# Mutating a nanobody against a GIY-YIG nuclease family protein

The target was a GIY-YIG nuclease family protein from Sphingobacterium.

Target sequence: MNTYYIYISTDANRQFLQAGMTTDIQQIALLNRVVFLEMYTNQADAEKKLNELSFGRIVRERLVRKQNPNWLNLHLPIPNNKKAAVYA

Starting nanobody sequence: QVKLQESGGGLVQPGGSLRLSCASSVPVSRFILVGWYRQAPGKQRELVAGITRVGRTSYADSVKGRFTISRDDAKNTVFLQMNSLTTEDTAVYYCNAILVRLREAYEYWGQGTQVTVSS

Structure prediction before any mutation:
Amino acid sequence: MNTYYIYISTDANRQFLQAGMTTDIQQIALLNRVVFLEMYTNQADAEKKLNELSFGRIVRERLVRKQNPNWLNLHLPIPNNKKAAVYA
Amino acid sequence: QVKLQESGGGLVQPGGSLRLSCASSVPVSRFILVGWYRQAPGKQRELVAGITRVGRTSYADSVKGRFTISRDDAKNTVFLQMNSLTTEDTAVYYCNAILVRLREAYEYWGQGTQVTVSS
């Protein structure tokens, strides 16, 4: 059974917001910046979401602002804020 | 080496609750995705719930409203709270985590924990 990933990718200056769908997480790993990611259990639900995101950049931008307001790149770790070290 | 260890499974009656834990040997904040999958006898493994690095959650339709995934970065642990269990939830539950490093995705699986819902 496939997991369907819906993503929004962008560049450093937010000149584009591109939505896409894949079952291959390696394709997502190759994107420069991923600012939205969602998983689906079936293709029809994923395609419906992708179609909704195709309505325009404003739709994609509103979704990112709602779900990831700091526009964090999901490929990068959360910045270390010098909390105490965790030892095993 | 990233290691994932599930715990919290067991035998429970219909209508009951269980809380599964997935402990990670590395900070869970390093993963782009952490998910719970399940596999019942004779069936394919299926996604149950997932959580992204920024906290976005996703659920299979069959568990929405009953299951909740959460993440505790301080404990390096991801949880699955399972309420209102039915016999259809009987399965081995697996923790899955994905790390992206140097433009490559690395996928890790735990060994699984059995959940049995039976009268």
């Amino acid at each position: 059974m496939n997991t369907y990933y819906i993503y929004i990718s962008t560049d450093a200056n937010r000149q584009f917001l591109q939505a896409g769908m894949t079952t291959d997480i390696q394709q997502i790993a190759l994107l420069n910046r991923v600012v939205f990611l969602e998983m689906y259990t079936n293709q029809a639900d994923a395609e419906k979401k992708l179609n909704e995101l195709s309505f325009g950049r404003i739709v994609r931008e509103r979704l990112v602002r709602k779900q990831n307001p700091n526009w964090l790149n999901l490929h990068l770790p959360i910045p270390n804020n010098k909390k105490a070290a965790v030892y095993a | 080496q990233v290691k994932l260890q599930e715990s919290g499974g067991g035998l429970v009656q219909p209508g009951g609750s269980l809380r599964l834990s997935c402990a990670s040997s590395v900070p869970v904040s390093r993963f782009i995705l952490v998910g719970w999958y399940r596999q019942a006898p004779g069936k394919q493994r299926e996604l149950v719930a997932g959580i992204t690095r920024v906290g976005r959650t996703s659920y299979a339709d069959s568990v929405k409203g009953r299951f909740t995934i959460s993440r505790d970065d301080a404990k390096n642990t991801v949880f699955l709270q399972m309420n209102s269990l039915t016999t259809e939830d009987t399965a081995v539950y697996y923790c899955n985590a994905i790390l992206v490093r140097l433009r490559e995705a690395y996928e890790y699986w735990g060994q699984g924990t059995q959940v049995t819902v039976s009268s």

Every structure and binding effect described here was predicted by computation rather than measured.

## Round 1: L102E

The nanobody's Leu102 (numbering is sequential along each chain) sat in CDR3 and made no lasting contact with the target. L102E was evaluated, and the predicted verdict was neutral. Glutamate found no partner either, which probably explains why trading a hydrophobic side chain for a charged one mattered so little. The starting sequence remained the working design.

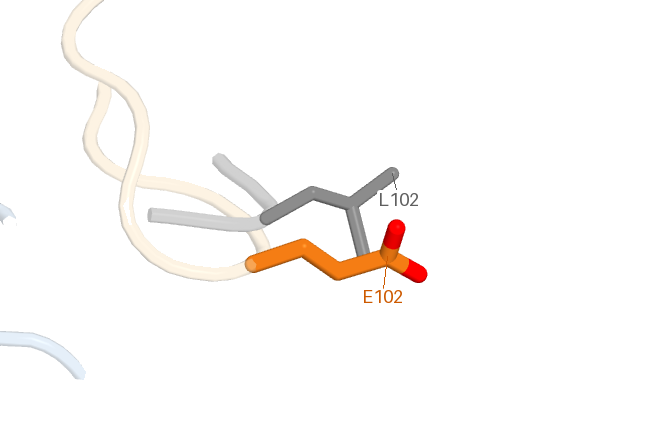
L102E, with the old side chain in gray and the new in orange; target residues, blue in other close-ups, are too distant to appear. Dashes in these pictures mark polar contacts in a single prediction; only those that persist from model to model count as bonds in the text.

## Round 2: I98Y

Ile98, also in CDR3, rested against the target's Ile25. The I98Y substitution was neutral with respect to predicted affinity and was not kept. Tyrosine met the same Ile25, suggesting that the site had room for a ring but offered nothing extra for it.

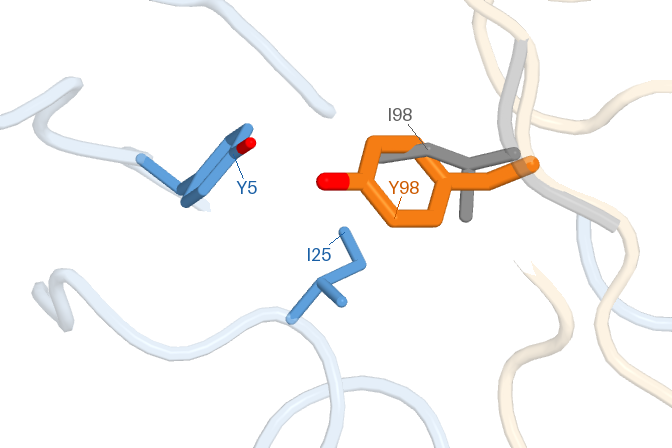
I98Y beside the target's Tyr5 and Ile25.

## Round 3: I32L

In CDR1, Ile32 lay against the target's Leu37 and Leu74. When it came to I32L, modelled binding stayed about where it was, so isoleucine remained. Leucine kept both partners, as might be expected of an equally sized hydrophobic residue. The nanobody's Arg53 added a hydrogen bond to the backbone of target His75, without evident benefit.

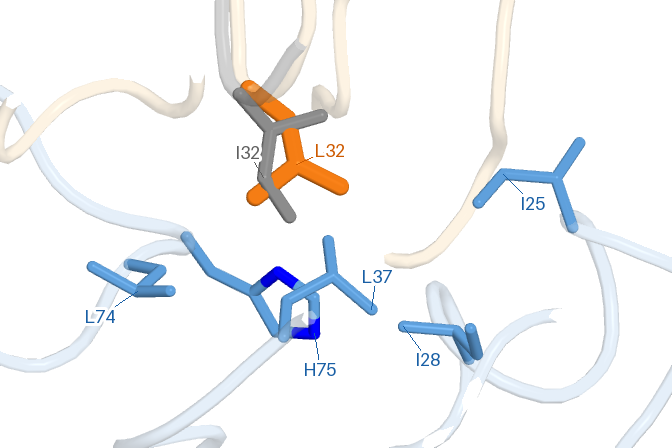
I32L among target residues Ile25, Ile28, Leu37, Leu74 and His75.

## Round 4: A105E

Ala105 in CDR3 nestled against Ile25 and Gln26 on a target helix, and its backbone hydrogen-bonded to Gln26. The computed verdict on A105E was a large loss, and the mutation was discarded.

No reliable bound arrangement emerged, so the glutamate's contacts were unknown. A plausible inference is that the loop's close approach to the helix suited a methyl group and could not accommodate a longer, charged side chain.

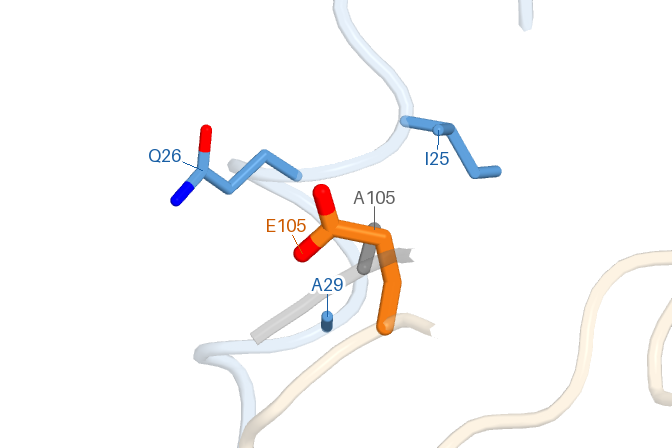
A105E with the target's Ile25, Gln26 and Ala29.

## Round 5: V54I

Val54 in CDR2 touched Leu72 and Leu74 in a target loop. The V54I substitution enhanced predicted affinity and entered the working design.

Isoleucine held on to both leucines and also reached the target's Asn68. It shares valine's branching next to the backbone but has one more carbon, so it probably filled spare room while preserving the existing fit.

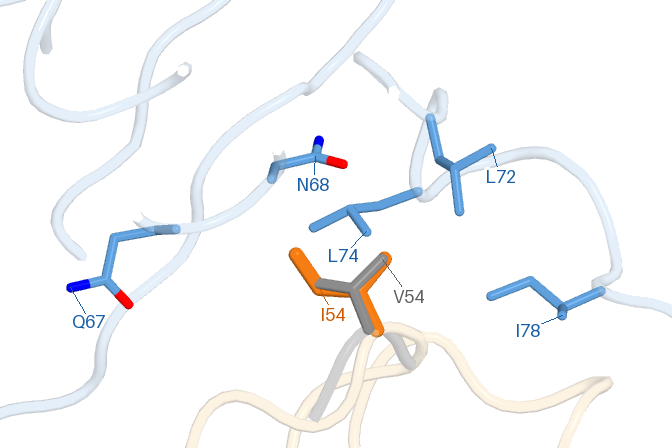
V54I with target residues Gln67, Asn68, Leu72, Leu74 and Ile78.

## Round 6: I98L

CDR3's Ile98, whose partner was the target's Ile25, was next changed to leucine. With I98L, modelled binding got worse, and the working design kept only V54I.

Leucine still touched Ile25 and added the target's Tyr5, so the contacts did not explain the loss. Since tyrosine had been tolerated here, the cause may have been leucine's particular shape rather than a strict need for isoleucine.

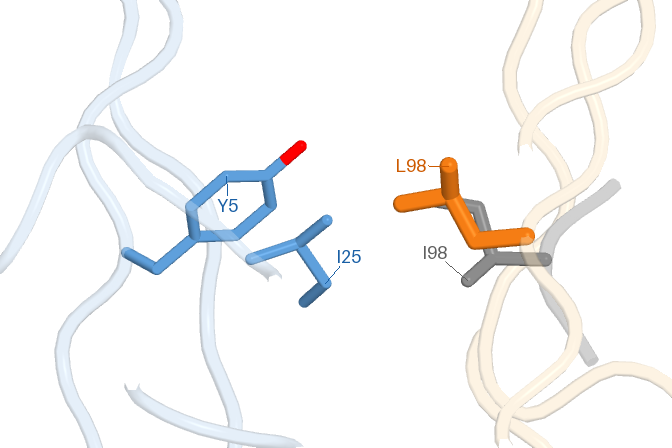
I98L next to Tyr5 and Ile25 of the target.

## Round 7: R56T

Arg56 in CDR2 leaned on the target's Gln67 and hydrogen-bonded to it. Its initial salt bridge to target Glu38 was already absent from the working design. R56T was assessed, and the predicted verdict was a gain, so it joined V54I.

Threonine kept a hydrogen bond to Gln67 without the packing, while the nanobody's framework residue Asp73 gained contact with target Ala85. A short side chain gives up less freedom when held in place, so threonine may have made the bond at lower cost.

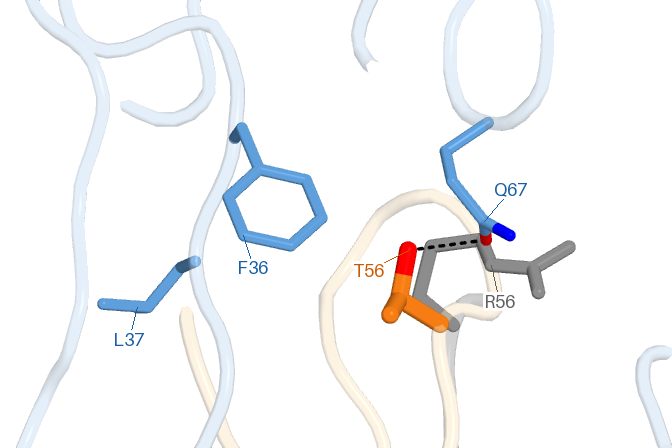
R56T near the target's Phe36, Leu37 and Gln67.

## Round 8: R53N

Arg53 in CDR2 hydrogen-bonded to the target backbone at Leu74 and Leu76 and lay against Leu74. The R53N substitution left predicted affinity about the same and was not adopted.

Asparagine retained the bond to Leu74 and touched both that residue and target Ile78. Elsewhere, the nanobody lost a few contacts, including that of Ile51 with target Tyr87, while Ala105 regained its packing against target Gln26. The amide, a hydrogen-bond donor like arginine, apparently did enough of the same job.

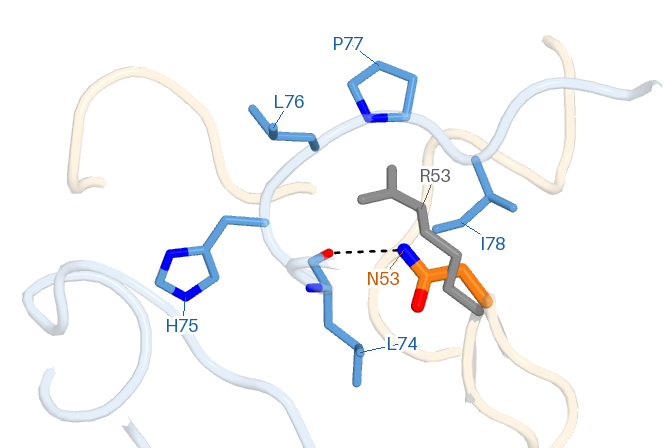
R53N along the target loop from Leu74 to Ile78.

## Round 9: R53F

Arg53, still bonded to the backbone of target Leu74 and Leu76, was then replaced by phenylalanine. As for R53F, computed binding got worse, and arginine stayed.

The ring settled against the target's Val35, Leu37, Leu72, Asn73 and Leu74, and the nanobody shifted on the target. Some contacts formed elsewhere and others broke, including the hydrogen bond from framework Tyr37 to target Thr3. A phenyl ring cannot replace arginine's hydrogen bonds, and the added packing apparently failed to compensate.

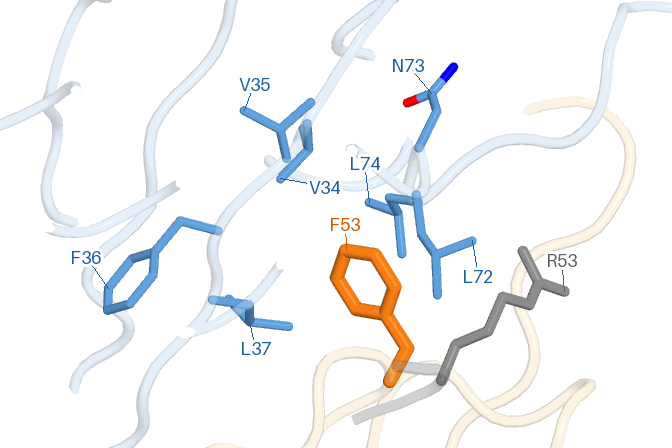
R53F with target residues Val34 to Leu37 and Leu72 to Leu74.

## Round 10: V100T

Val100 in CDR3 sat against the target's Ala29 and His75. The predicted verdict on V100T was a gain, and it was carried forward with V54I+R56T.

Threonine preserved both contacts and added a hydrogen bond to His75. Nearby, target Gln26 gained packing from the nanobody's Ala105 and lost a bond to the backbone of its Arg103. Threonine is close to valine in shape, with a hydroxyl in place of one methyl, so it probably supplied a polar partner for the histidine without spoiling the fit.

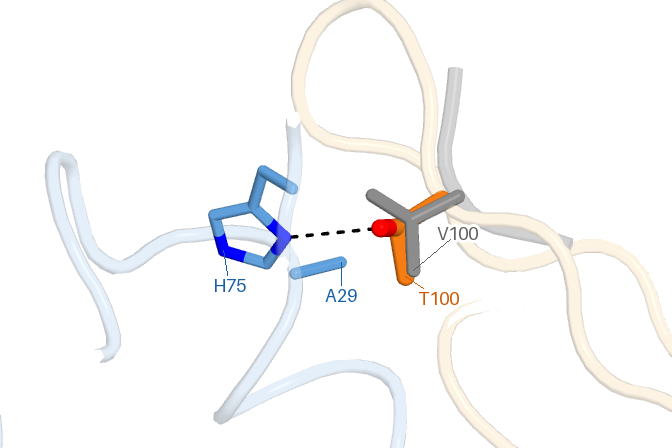
V100T with Ala29 and His75 of the target.

## Round 11: S29R

Ser29 in CDR1 had no consistent partner on the target. The S29R substitution was predicted to be neutral for affinity and was set aside. Despite its reach, arginine made no stable contact, and framework Asp73 lost its packing against target Ala85. The new charge seemingly had nothing to pair with.

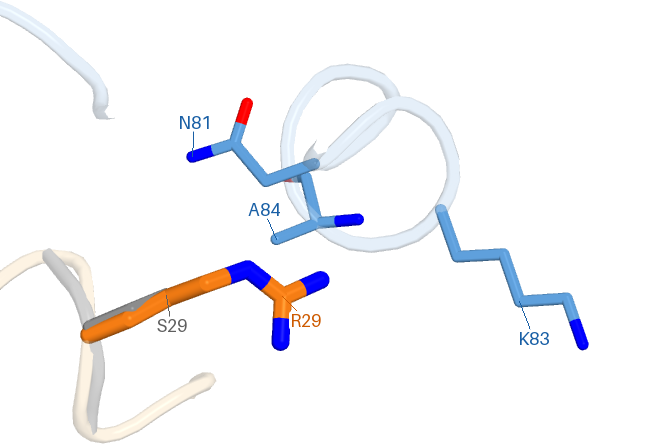
S29R with the target's Asn81, Lys83 and Ala84.

## Round 12: R53Y

By now, the nanobody's Arg53 hydrogen-bonded to the target backbone at Leu74, His75 and Leu76, and rested on Leu76 and Ile78. When it came to R53Y, modelled binding got far worse, and the mutation was rejected.

Tyrosine only grazed the target's Leu72, Asn73, Leu74, Leu76 and Tyr87, and nanobody Ile51 lost contact with Tyr87. As with phenylalanine, the backbone bonds vanished. The rigid ring probably could not place its hydroxyl where the flexible arginine had placed its donors.

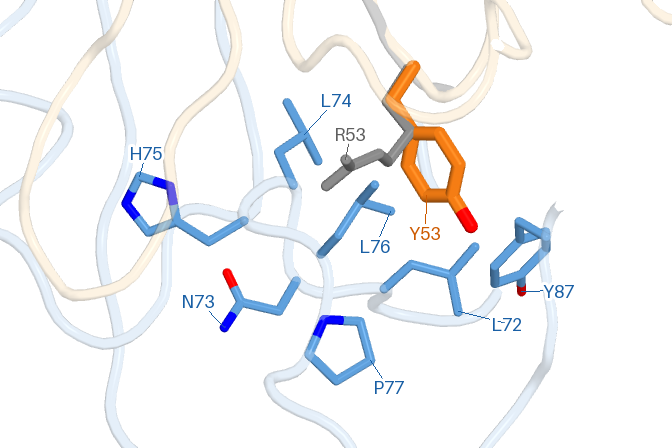
R53Y with target residues Leu72 to Pro77 and Tyr87.

## Round 13: V34M

The nanobody's Val34, in CDR1, did not steadily touch the target. V34M was evaluated, with a computed verdict of neutral, so valine stayed. Methionine made no lasting contact either, which likely accounts for the result, although nanobody Arg53 picked up a contact with target Pro77.

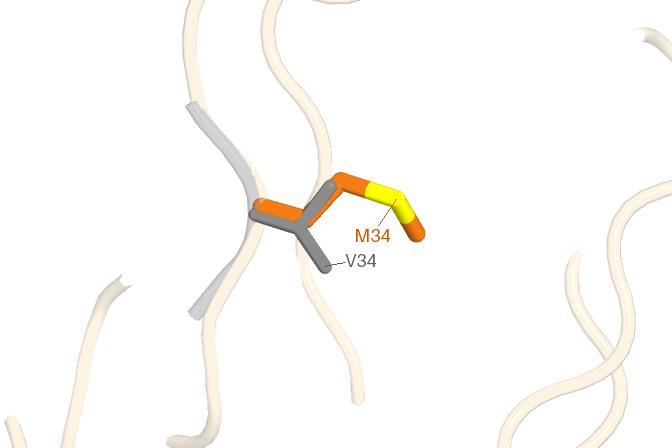
V34M, with no target residue near enough to be drawn.

## Round 14: T100Y

Thr100 in CDR3 touched the target's Ala29 and His75 and hydrogen-bonded to the histidine. The T100Y substitution sharply reduced predicted affinity, and threonine was retained.

Tyrosine spread across the target's Ile25, Ile28, Ala29 and His75, but the hydrogen bond disappeared and nanobody Ile98 lost its hold on Ile25. Valine had also lacked that bond, so the size of this loss may additionally reflect the ring crowding its neighbor. Touching more residues need not mean fitting better.

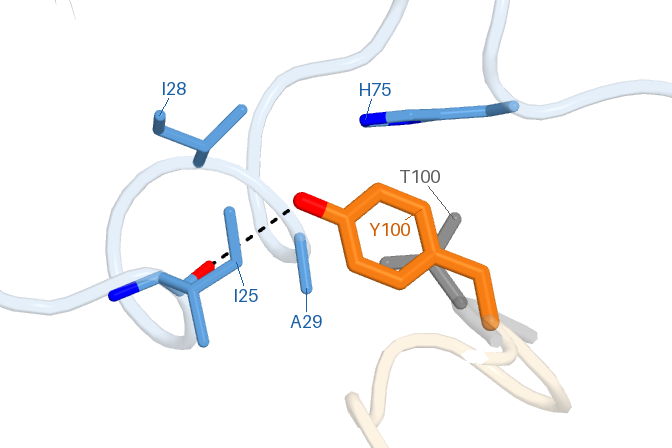
T100Y among the target's Ile25, Ile28, Ala29 and His75.

## Round 15: R53N

Asparagine was tried again at CDR2 position 53, now with V100T present and arginine bonded to the target backbone from Leu74 to Leu76. With R53N, predicted binding again stayed about where it was, and arginine remained.

Asparagine bonded to the backbone of target Leu74 and Leu76 and touched Leu74 and Ile78. Nanobody Arg30 gained contact with target Pro77, while several interactions with target Tyr87 and Ala88 lapsed. The repeat supported the inference that backbone hydrogen bonding mattered more here than positive charge.

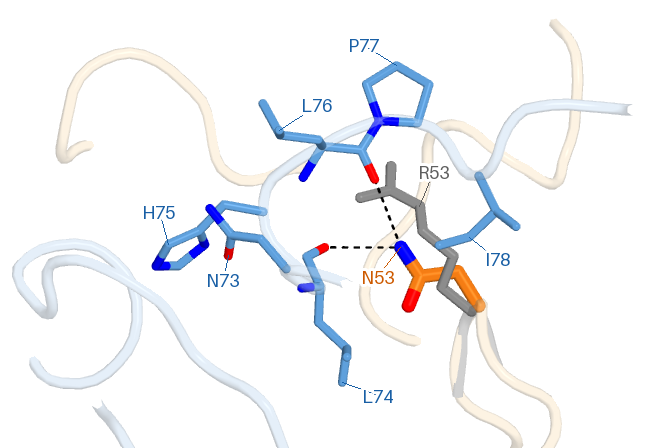
R53N beside target residues Asn73 to Ile78.

## Round 16: E104R

Glu104 in CDR3 only brushed the target's Gln26 and Ala29. The predicted verdict on E104R was neutral, and it was not kept. Arginine skimmed the same uncharged residues, which probably explains why reversing the charge did so little. Elsewhere, nanobody Arg53 gained contact with target Pro77, and framework Ser70 lost contact with target Ala88.

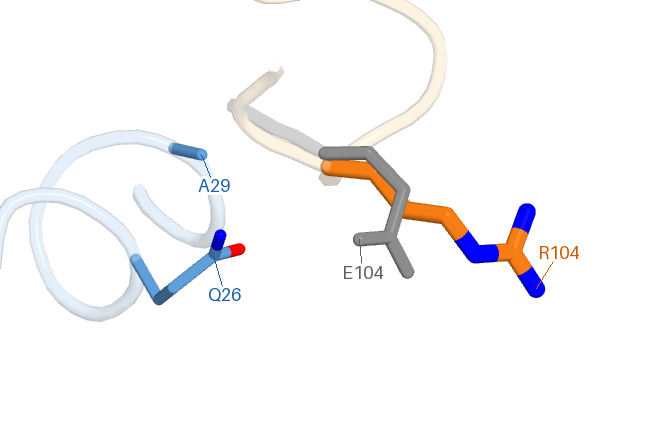
E104R near the target's Gln26 and Ala29.

## The final design: V54I+R56T+V100T

The best design overall carried V54I+R56T+V100T. It was predicted to bind far better than the starting nanobody, and its interface was modelled with confidence.

Final sequence: QVKLQESGGGLVQPGGSLRLSCASSVPVSRFILVGWYRQAPGKQRELVAGITRIGTTSYADSVKGRFTISRDDAKNTVFLQMNSLTTEDTAVYYCNAILTRLREAYEYWGQGTQVTVSS

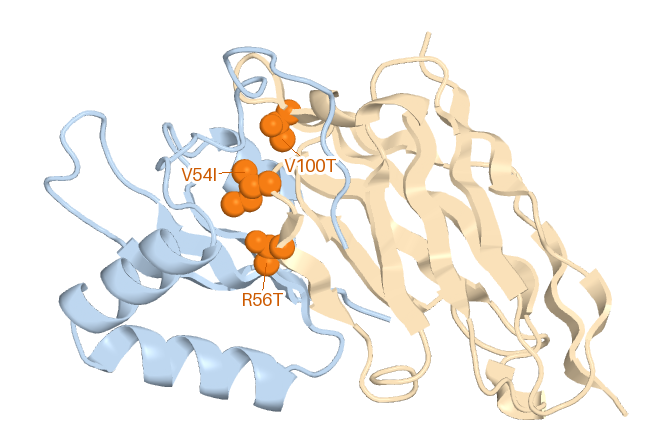
The whole final complex, with the target in pale blue, the nanobody in pale orange and the V54I+R56T+V100T side chains as orange spheres.

## What this target wanted from a binder

In CDR2, the predictions favored a polar donor at position 53, arginine or asparagine, that could reach the target backbone around Leu74 to Leu76. They preferred isoleucine at 54, against target Leu72 and Leu74, and the short, polar threonine at 56, bonded to target Gln67. In CDR3, they favored threonine at 100 for its bond to target His75, and the small alanine at 105 against the target helix. Isoleucine or tyrosine served at 98.

The nanobody's Ile32, Leu33 and Leu47 supplied hydrophobic contacts around the target's Leu37 and Met39, and framework residues 70 to 73 lay along the target's tail from Ala84 to Ala88. Of these, only position 32 was varied, and it accepted leucine.

The predictions argued against phenylalanine or tyrosine at nanobody position 53, leucine at 98, tyrosine at 100 and glutamate at 105. Mutations at 29, 34, 102 and 104, which had little or no target contact, brought no benefit. Overall, they favored compact side chains that refined an existing contact while keeping or adding hydrogen bonds.